Side-chain edits in a minibinder against a flavodoxin family protein

The target was a flavodoxin family protein from Methanomicrobiales.

Target sequence: MKILALNGSPRGYQSSTRRLLAAACKGASEAGAETKILDICELEIQYCNACGTCYRTGSCILDDDFGMVYGSLLSSDGVIFSSPVYINSVTAQLKTFIDRLADAVHCQRLAGRYGCSISTAGGSHAEEVATYLNSVINTLGGVATGSLGVNIMGDPEAVDSALSMAEALGRDLCDAIGEKRSYPDQEADLLVLRQRMIDLVLANKDEWRSEYEYWESKGVFS

Starting binder sequence: GSNLSEAEGEEMYQIVLEMFREVQEMIEEGKSAEDLEDMKSKVEGLLAEYEEPAKNSDNQYLLRAIAILKALIKLLSNEIKKLQ

Predicted starting complex, target first:
Amino acid sequence: MKILALNGSPRGYQSSTRRLLAAACKGASEAGAETKILDICELEIQYCNACGTCYRTGSCILDDDFGMVYGSLLSSDGVIFSSPVYINSVTAQLKTFIDRLADAVHCQRLAGRYGCSISTAGGSHAEEVATYLNSVINTLGGVATGSLGVNIMGDPEAVDSALSMAEALGRDLCDAIGEKRSYPDQEADLLVLRQRMIDLVLANKDEWRSEYEYWESKGVFS
Amino acid sequence: GSNLSEAEGEEMYQIVLEMFREVQEMIEEGKSAEDLEDMKSKVEGLLAEYEEPAKNSDNQYLLRAIAILKALIKLLSNEIKKLQ
């Protein structure tokens, strides 16, 4: 069982968000998972240029670290997204990675997989941002098992007090993967999204050749 | 038009979630094409009953239920073809 954990903080290893992410990975490891943390700020990930080449060919034309992270994501059984709250949202570093995932959306590449999300805020909105990250997991075709948002509010013990909850979140992610746990509300919505993406790719079959061939290999066009 | 109450929309949504779970189980258990056709007919009947009332509704549970029913029909059609 492999879990990929993404730290969106520009402060990398020094971030409060990474402390909670590491605790979640500890919980996952205790449940038997192999975990890997990638600090997005240490990677070269350019802005998406909206060229559509990945839909057509199966690969992004930009020569940077996106391909390595994307390959790790696609080979993992589960994902943990994490970000501090920057102006009511995720960091630009994490959003830049998320913006390049259109192929994963069109092809629902996380179908049958699970994830959870962690966020920290100096002030407020941590839970809202963690919920947004769970919606990204759903948009990629995956099931969100839970979230943890921590509003620090100047409390020097806020992160320490949340470490056990982060550990439990990571352990629960692994339990959900191992059980193939059912989340009927999400799964019903994912069926609708899957069909919408199949229809979208079919409507663009002459231009989006790689993505059309992906769905064709799944037997959905006959 | 759309005369369904919010409570009726929520009840419909829960029925559709149960149908979704039943369809998942049927596929996992390897049910026959005949069993899947019977379920598809049930899903089609429910969609036919509520699709027109839903067109002018702003009940979000009803709208979600209709979308799921349509997706279930496509899922069942594809699974039946695999068994033929």
């Amino acid at each position: 069982m492999k879990i990929l954990a993404l730290n969106g903080s520009p402060r990398g290893y020094q971030s409060s968000t990474r402390r909670l992410l590491a605790a979640a990975c500890k919980g996952a490891s205790e449940a038997g998972a192999e975990t890997k943390i990638l600090d997005i700020c240490e990677l070269e990930i350019q802005y998406c240029n909206a060229c559509g080449t990945c839909y057509r060919t199966g690969s992004c034309i930009l020569d940077d670290d996106f391909g390595m992270v994307y390959g790790s994501l696609l080979s993992s059984d589960g994902v943990i997204f994490s970000s501090p709250v920057y102006i009511n949202s995720v960091t630009a570093q994490l959003k830049t990675f998320i913006d390049r995932l259109a192929d994963a959306v069109h092809c629902q590449r996380l179908a049958g997989r699970y994830g959870c999300s962690i966020s920290t805020a100096g002030g407020s909105h941590a839970e809202e941002v963690a919920t947004y990250l769970n919606s990204v997991i759903n948009t990629l075709g995956g099931v969100a098992t839970g979230s943890l948002g921590v509003n620090i509010m100047g409390d020097p013990e806020a992160v320490d007090s949340a470490l056990s909850m982060a550990e439990a979140l990571g352990r629960d992610l692994c339990d959900a993967i191992g059980e193939k746990r059912s989340y009927p509300d999400q799964e019903a919505d994912l069926l609708v999204l899957r069909q919408r993406m199949i229809d979208l790719v079919l409507a663009n079959k002459d231009e989006w050749r790689s993505e059309y061939e992906y769905w064709e290999s799944k037997g959905v066009f006959s | 038009g759309s005369n369904l109450s919010e409570a009726e929309g929520e009840e419909m949504y829960q029925i559709v979630l149960e149908m979704f779970r039943e369809v998942q189980e049927m596929i996992e258990e390897g049910k026959s094409a005949e069993d899947l056709e019977d379920m598809k007919s049930k899903v089609e009947g429910l969609l036919a009953e509520y699709e027109e009332p839903a067109k002018n509704s702003d009940n979000q549970y009803l709208l979600r239920a209709i979308a799921i029913l349509k997706a279930l029909i496509k899922l069942l059609s594809n699974e039946i073809k695999k068994l033929q």

All structures and binding outcomes here were predicted, with no experimental measurements behind them.

Round 1. The edit K81N shortened a lysine on the binder's third helix that lay against target Ser222 and hydrogen-bonded to its backbone. Computed against the starting design, the result was flat for binding. Asn81 also hydrogen-bonded to Ser222, suggesting that either polar side chain could serve here. The starting sequence remained the working design.

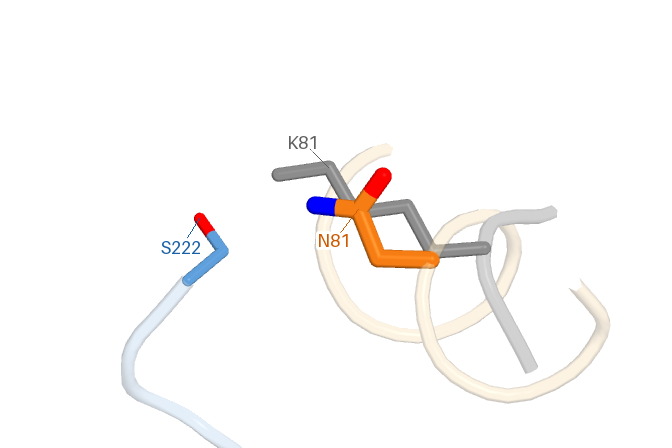
K81N beside target Ser222, with the old side chain in gray, the new one in orange and the target in blue. Here and below, any dashes link polar atoms that lie close in one sampled model; the description keeps to bonds found in a majority of the models.

Round 2. On the binder's first helix, L17I replaced a leucine that rested on target Asp185. Introducing it kept predicted affinity about the same. Ile17 only grazed target Pro184, Asp185 and Ala188, so an aliphatic residue of equal size seemed tolerable even with looser contact. Leu17 stayed.

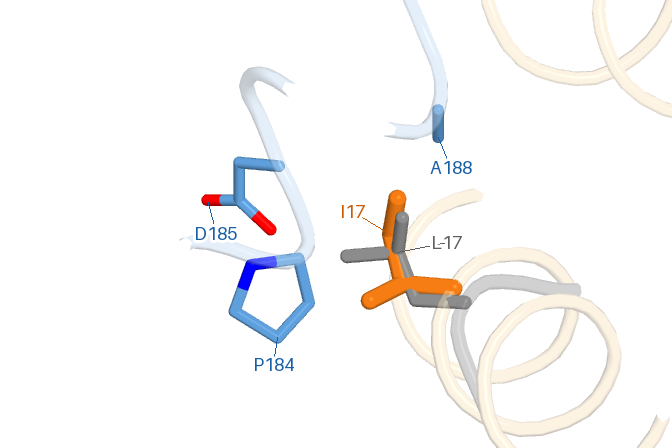
L17I with target Pro184, Asp185 and Ala188.

Round 3. L17F put an aromatic ring in place of the same leucine next to target Asp185. The prediction was that this weakened binding, and the edit was dropped. No reliable bound arrangement emerged, leaving the new contacts unknown, but the ring may have been too bulky for a site that accepted leucine and isoleucine.

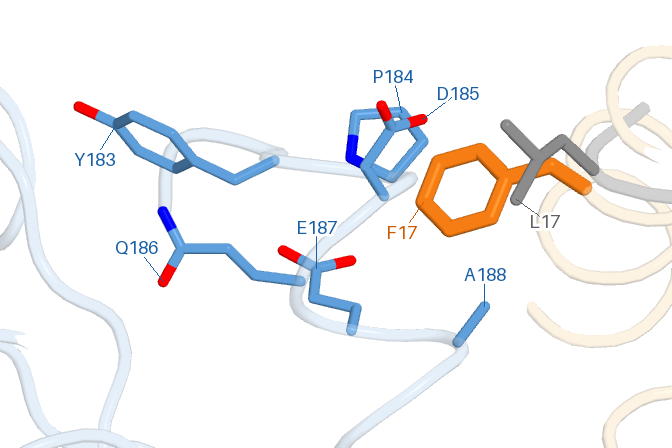
L17F laid onto the earlier design's pose, with target residues Tyr183 through Ala188.

Round 4. F20W enlarged a first-helix phenylalanine that packed against target Glu187, Ala188 and Leu191. Compared with the working design, the computed effect on binding was negative. The variant could not be placed on the target with confidence. Tryptophan's double ring plausibly outgrew the space along the target helix, and Phe20 was retained.

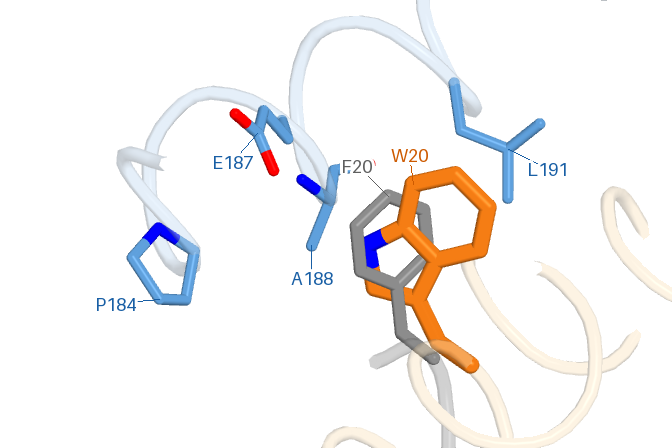
F20W with target Pro184, Glu187, Ala188 and Leu191.

Round 5. A71I placed a branched side chain on the third helix, where alanine sat against target Leu191 and Val192. The edit lowered predicted affinity and was set aside. Modelling gave no dependable complex. Although isoleucine suits hydrophobic neighbours, the helices probably approached too closely here to admit much more than a methyl group.

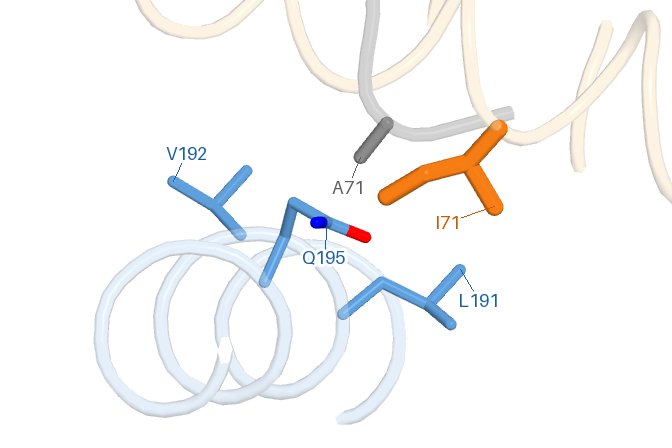
A71I with target Leu191, Val192 and Gln195.

Round 6. R21M exchanged a first-helix arginine, which leaned on target Pro184, for methionine. Binding was expected to be far stronger, and the variant became the working design. Met21 kept the proline contact and binder Leu17 now reached Pro184 too, while binder Lys81 lost its hydrogen bond to the target's Ser222 backbone. A flexible, uncharged side chain likely suited the nonpolar proline ring better than arginine, whose charge is costly to shield from water.

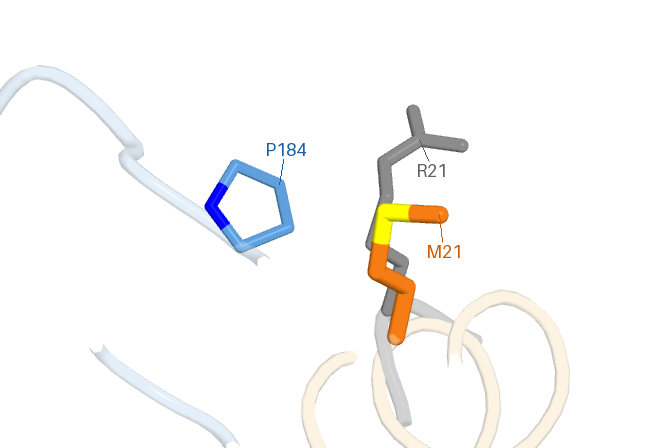
R21M with target Pro184.

Round 7. L4V trimmed a binder loop leucine that had no lasting contact with the target. Against the working design, computed binding was essentially level. Val4 made no steady contact either. Binder Lys81 regained its bond to the backbone of target Ser222, but this distant change brought no clear benefit, and the edit was not kept.

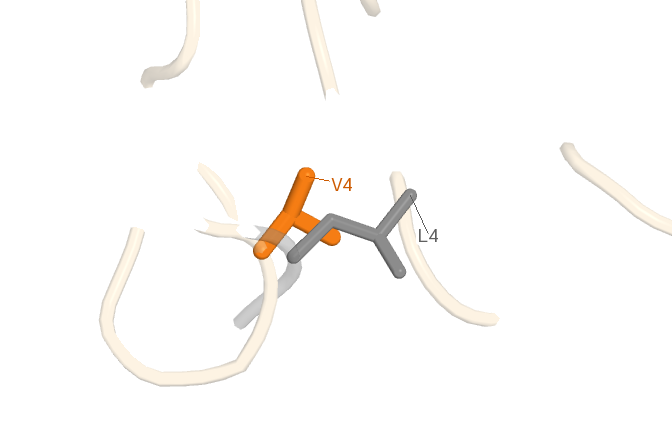
L4V, with no target residue near enough to be drawn.

Round 8. N78Q added one methylene to a third-helix asparagine that only brushed target Val220 and Ser222. Introducing it raised predicted affinity, so it joined R21M in the working design. Gln78 hydrogen-bonded to target Gln195 and packed against Val220. The extra reach apparently let one side chain engage both the target's helix and its neighbouring loop.

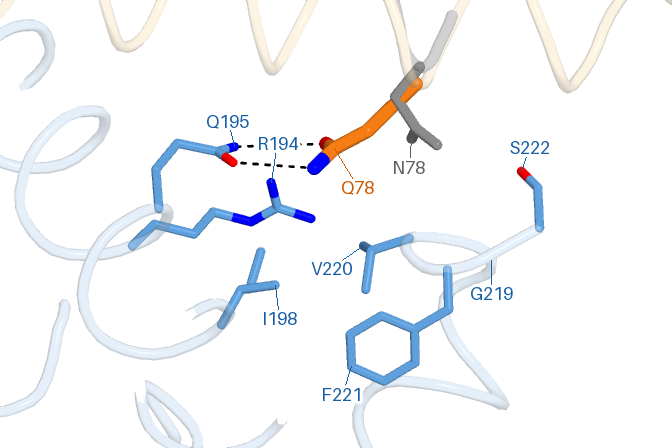
N78Q with target residues including Gln195, Val220 and Ser222.

Round 9. A71K put lysine in place of the small binder alanine facing target Leu191 and Val192. The forecast was much weaker binding, and Ala71 stayed. No trustworthy pose was found. As with isoleucine, crowding was the likely problem, perhaps compounded by pushing a charge against two hydrophobic residues.

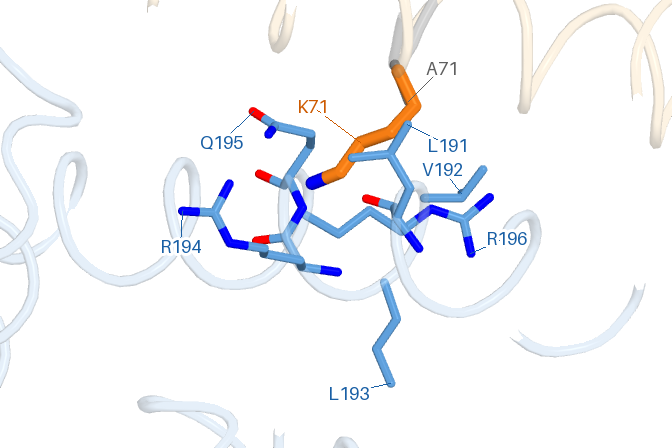
A71K laid onto the earlier design's pose, with target residues Leu191 through Arg196.

Round 10. L72Q swapped a third-helix leucine that touched target Leu191 for glutamine. The computed outcome was strongly negative for binding relative to the working design, which kept Leu72. The variant's placement was uncertain. A polar amide would be a poor substitute in a leucine-to-leucine contact, and it may also have disturbed packing within the binder.

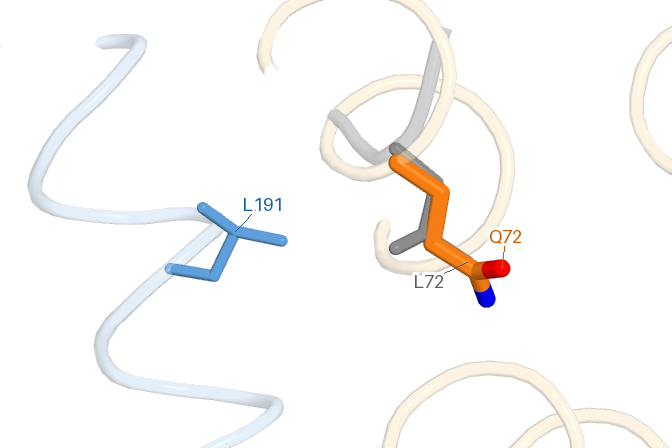
L72Q laid onto the earlier design's pose, with target Leu191.

Round 11. F20T replaced the binder's ring over target Glu187, Ala188 and Leu191 with a small polar side chain. This sharply lowered predicted affinity and was not carried forward. No convincing complex was obtained, but threonine probably covered too little of the target helix. Together with the tryptophan result, this suggested that phenylalanine was close to the preferred size.

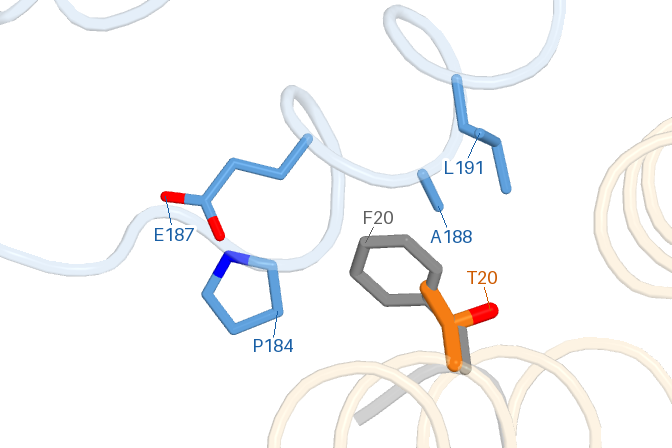
F20T laid onto the earlier design's pose, with target Pro184, Glu187, Ala188 and Leu191.

Round 12. Y13H altered a first-helix tyrosine that hydrogen-bonded to target Asp185. Binding was predicted to weaken greatly, so Tyr13 remained. His13 hardly reached Asp185, and binder Leu17 lost its contact with target Pro184. Histidine was probably too short to stand in for the tyrosine hydroxyl, whose bond may have steadied the nearby packing.

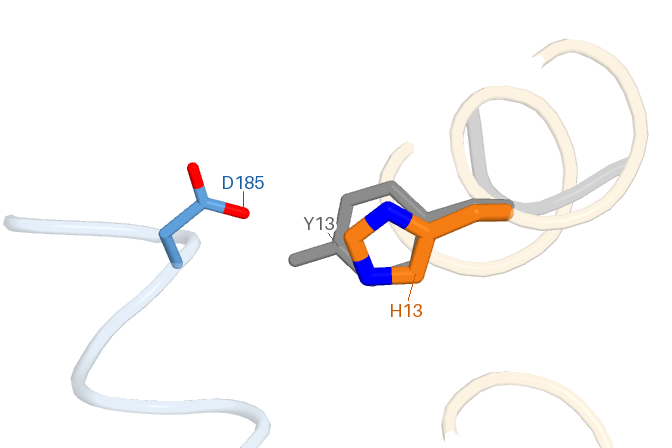
Y13H with target Asp185.

Round 13. Y61K substituted lysine for a third-helix tyrosine with no consistent target contact. Computed against the working design, the outcome was strongly positive for binding, and the edit was carried forward. Lys61 had no consistent contact either, so the contacts did not explain the gain. Longer-range attraction to the target's acidic helix was one untested possibility.

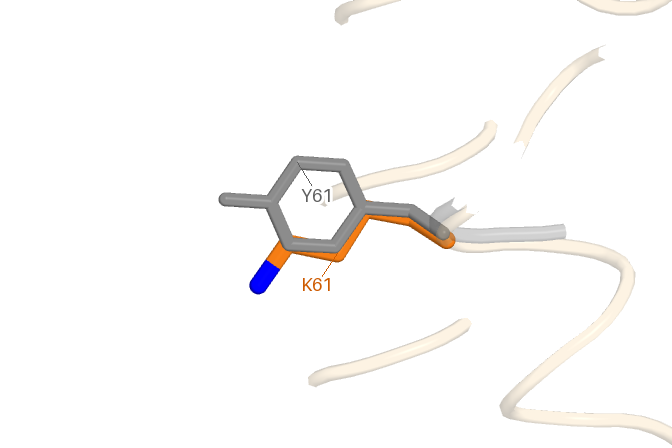
Y61K, with no target residue near enough to be drawn.

Round 14. L75F brought an aromatic ring to the third helix, where leucine lay against target Leu191. Introducing it left predicted affinity roughly where it was. Phe75 met the same target leucine, suggesting that this site had room for a larger hydrophobic residue but gained little from it. The working design kept Leu75.

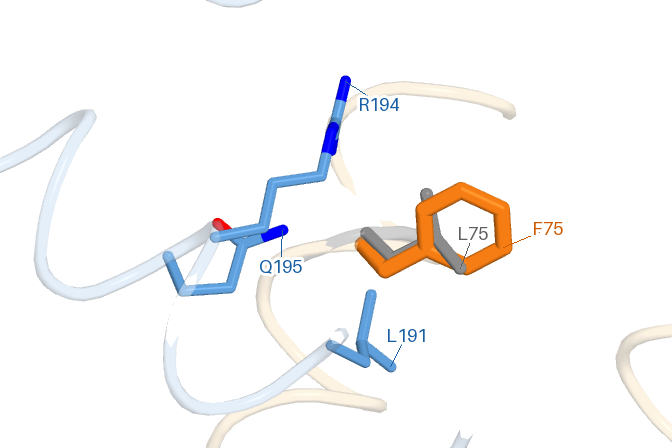
L75F with target Leu191, Arg194 and Gln195.

Round 15. L17F was tried again, now in a binder whose Leu17 contacted both Pro184 and Asp185 of the target. The modelled effect was weaker binding, and leucine was retained. Phe17 packed against both residues and target Ala188, but binder Tyr13 lost its hydrogen bond to Asp185. The ring's added contact seemingly came at the expense of a more valuable polar interaction.

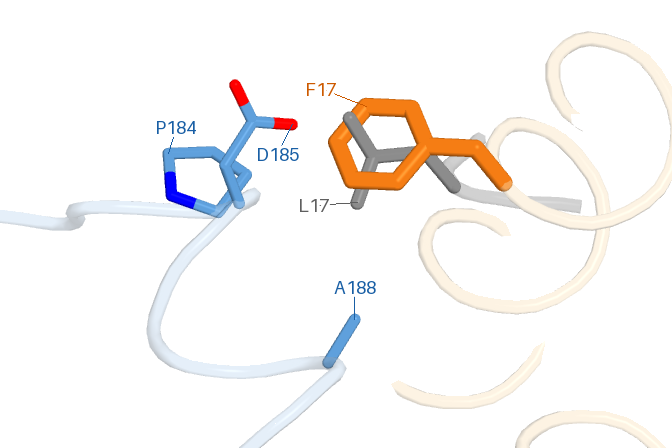
L17F with target Pro184, Asp185 and Ala188.

Round 16. Q78F replaced the third-helix glutamine that bonded to target Gln195 and rested on Val220. Computed binding fell far below that of the working design, so Gln78 stayed. Phe78 lay against target Gly219 and Val220 but could not hydrogen-bond to Gln195. Binder Ala71 also lost contact with Gln195, and binder Lys82 lost both its bond to the target's Lys218 backbone and its packing on Gly219. The ring probably removed a polar anchor while disturbing the fit around it.

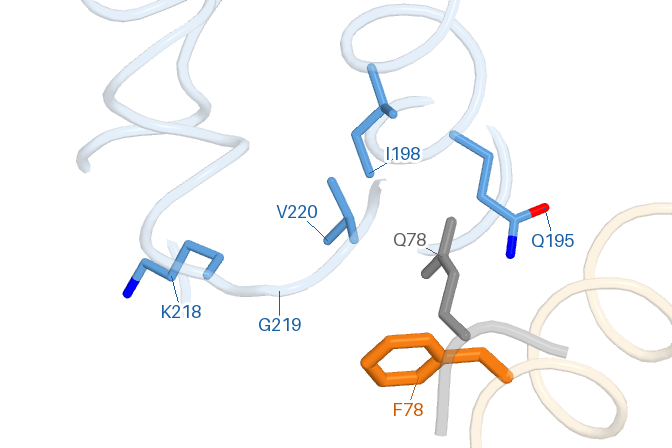
Q78F with target Gln195, Ile198, Lys218, Gly219 and Val220.

The best design of the series combined R21M, N78Q and Y61K, and it was predicted to bind far better than the starting design, with a confidently modelled interface.

Final binder sequence: GSNLSEAEGEEMYQIVLEMFMEVQEMIEEGKSAEDLEDMKSKVEGLLAEYEEPAKNSDNQKLLRAIAILKALIKLLSQEIKKLQ

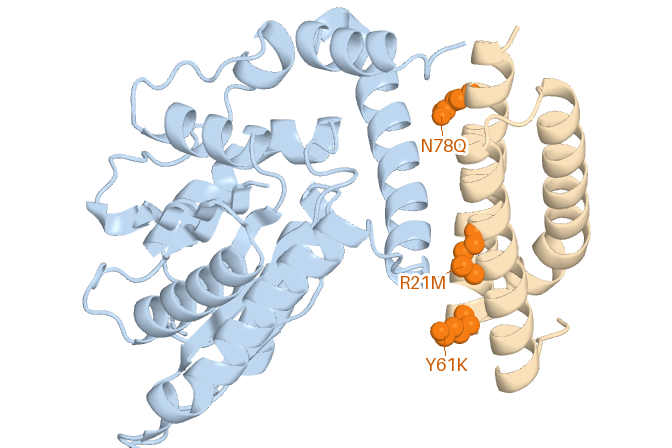
The whole final complex, with the target in pale blue, the binder in pale orange and the side chains changed by R21M, Y61K and N78Q as orange spheres.

Against this target, the predictions favored a closely fitted hydrophobic patch running from target Pro184 to Val192. On the binder's first helix, that meant leucine or isoleucine at position 17, phenylalanine at 20 and methionine rather than arginine at 21. On the third helix, it meant a small alanine at 71, leucine at 72 and leucine or phenylalanine at 75, all meeting target Leu191. Binder Ala67 and Ile68 covered target Val192 but were never varied.

Around that patch, the predictions favored polar side chains long enough to reach their partners: binder Tyr13 for target Asp185, and binder Gln78 for target Gln195. Binder Arg64 and Lys74, also never varied, formed salt bridges with target Asp189 and Asp199, respectively. Binder position 81 accepted lysine or asparagine, and lysine was strongly preferred to tyrosine at 61 despite making no steady contact. The binder changes to avoid, by these predictions, were extra bulk at 17, 20 or 71, polar replacements at 20 or 72, and loss of the hydrogen bonds made from 13 and 78.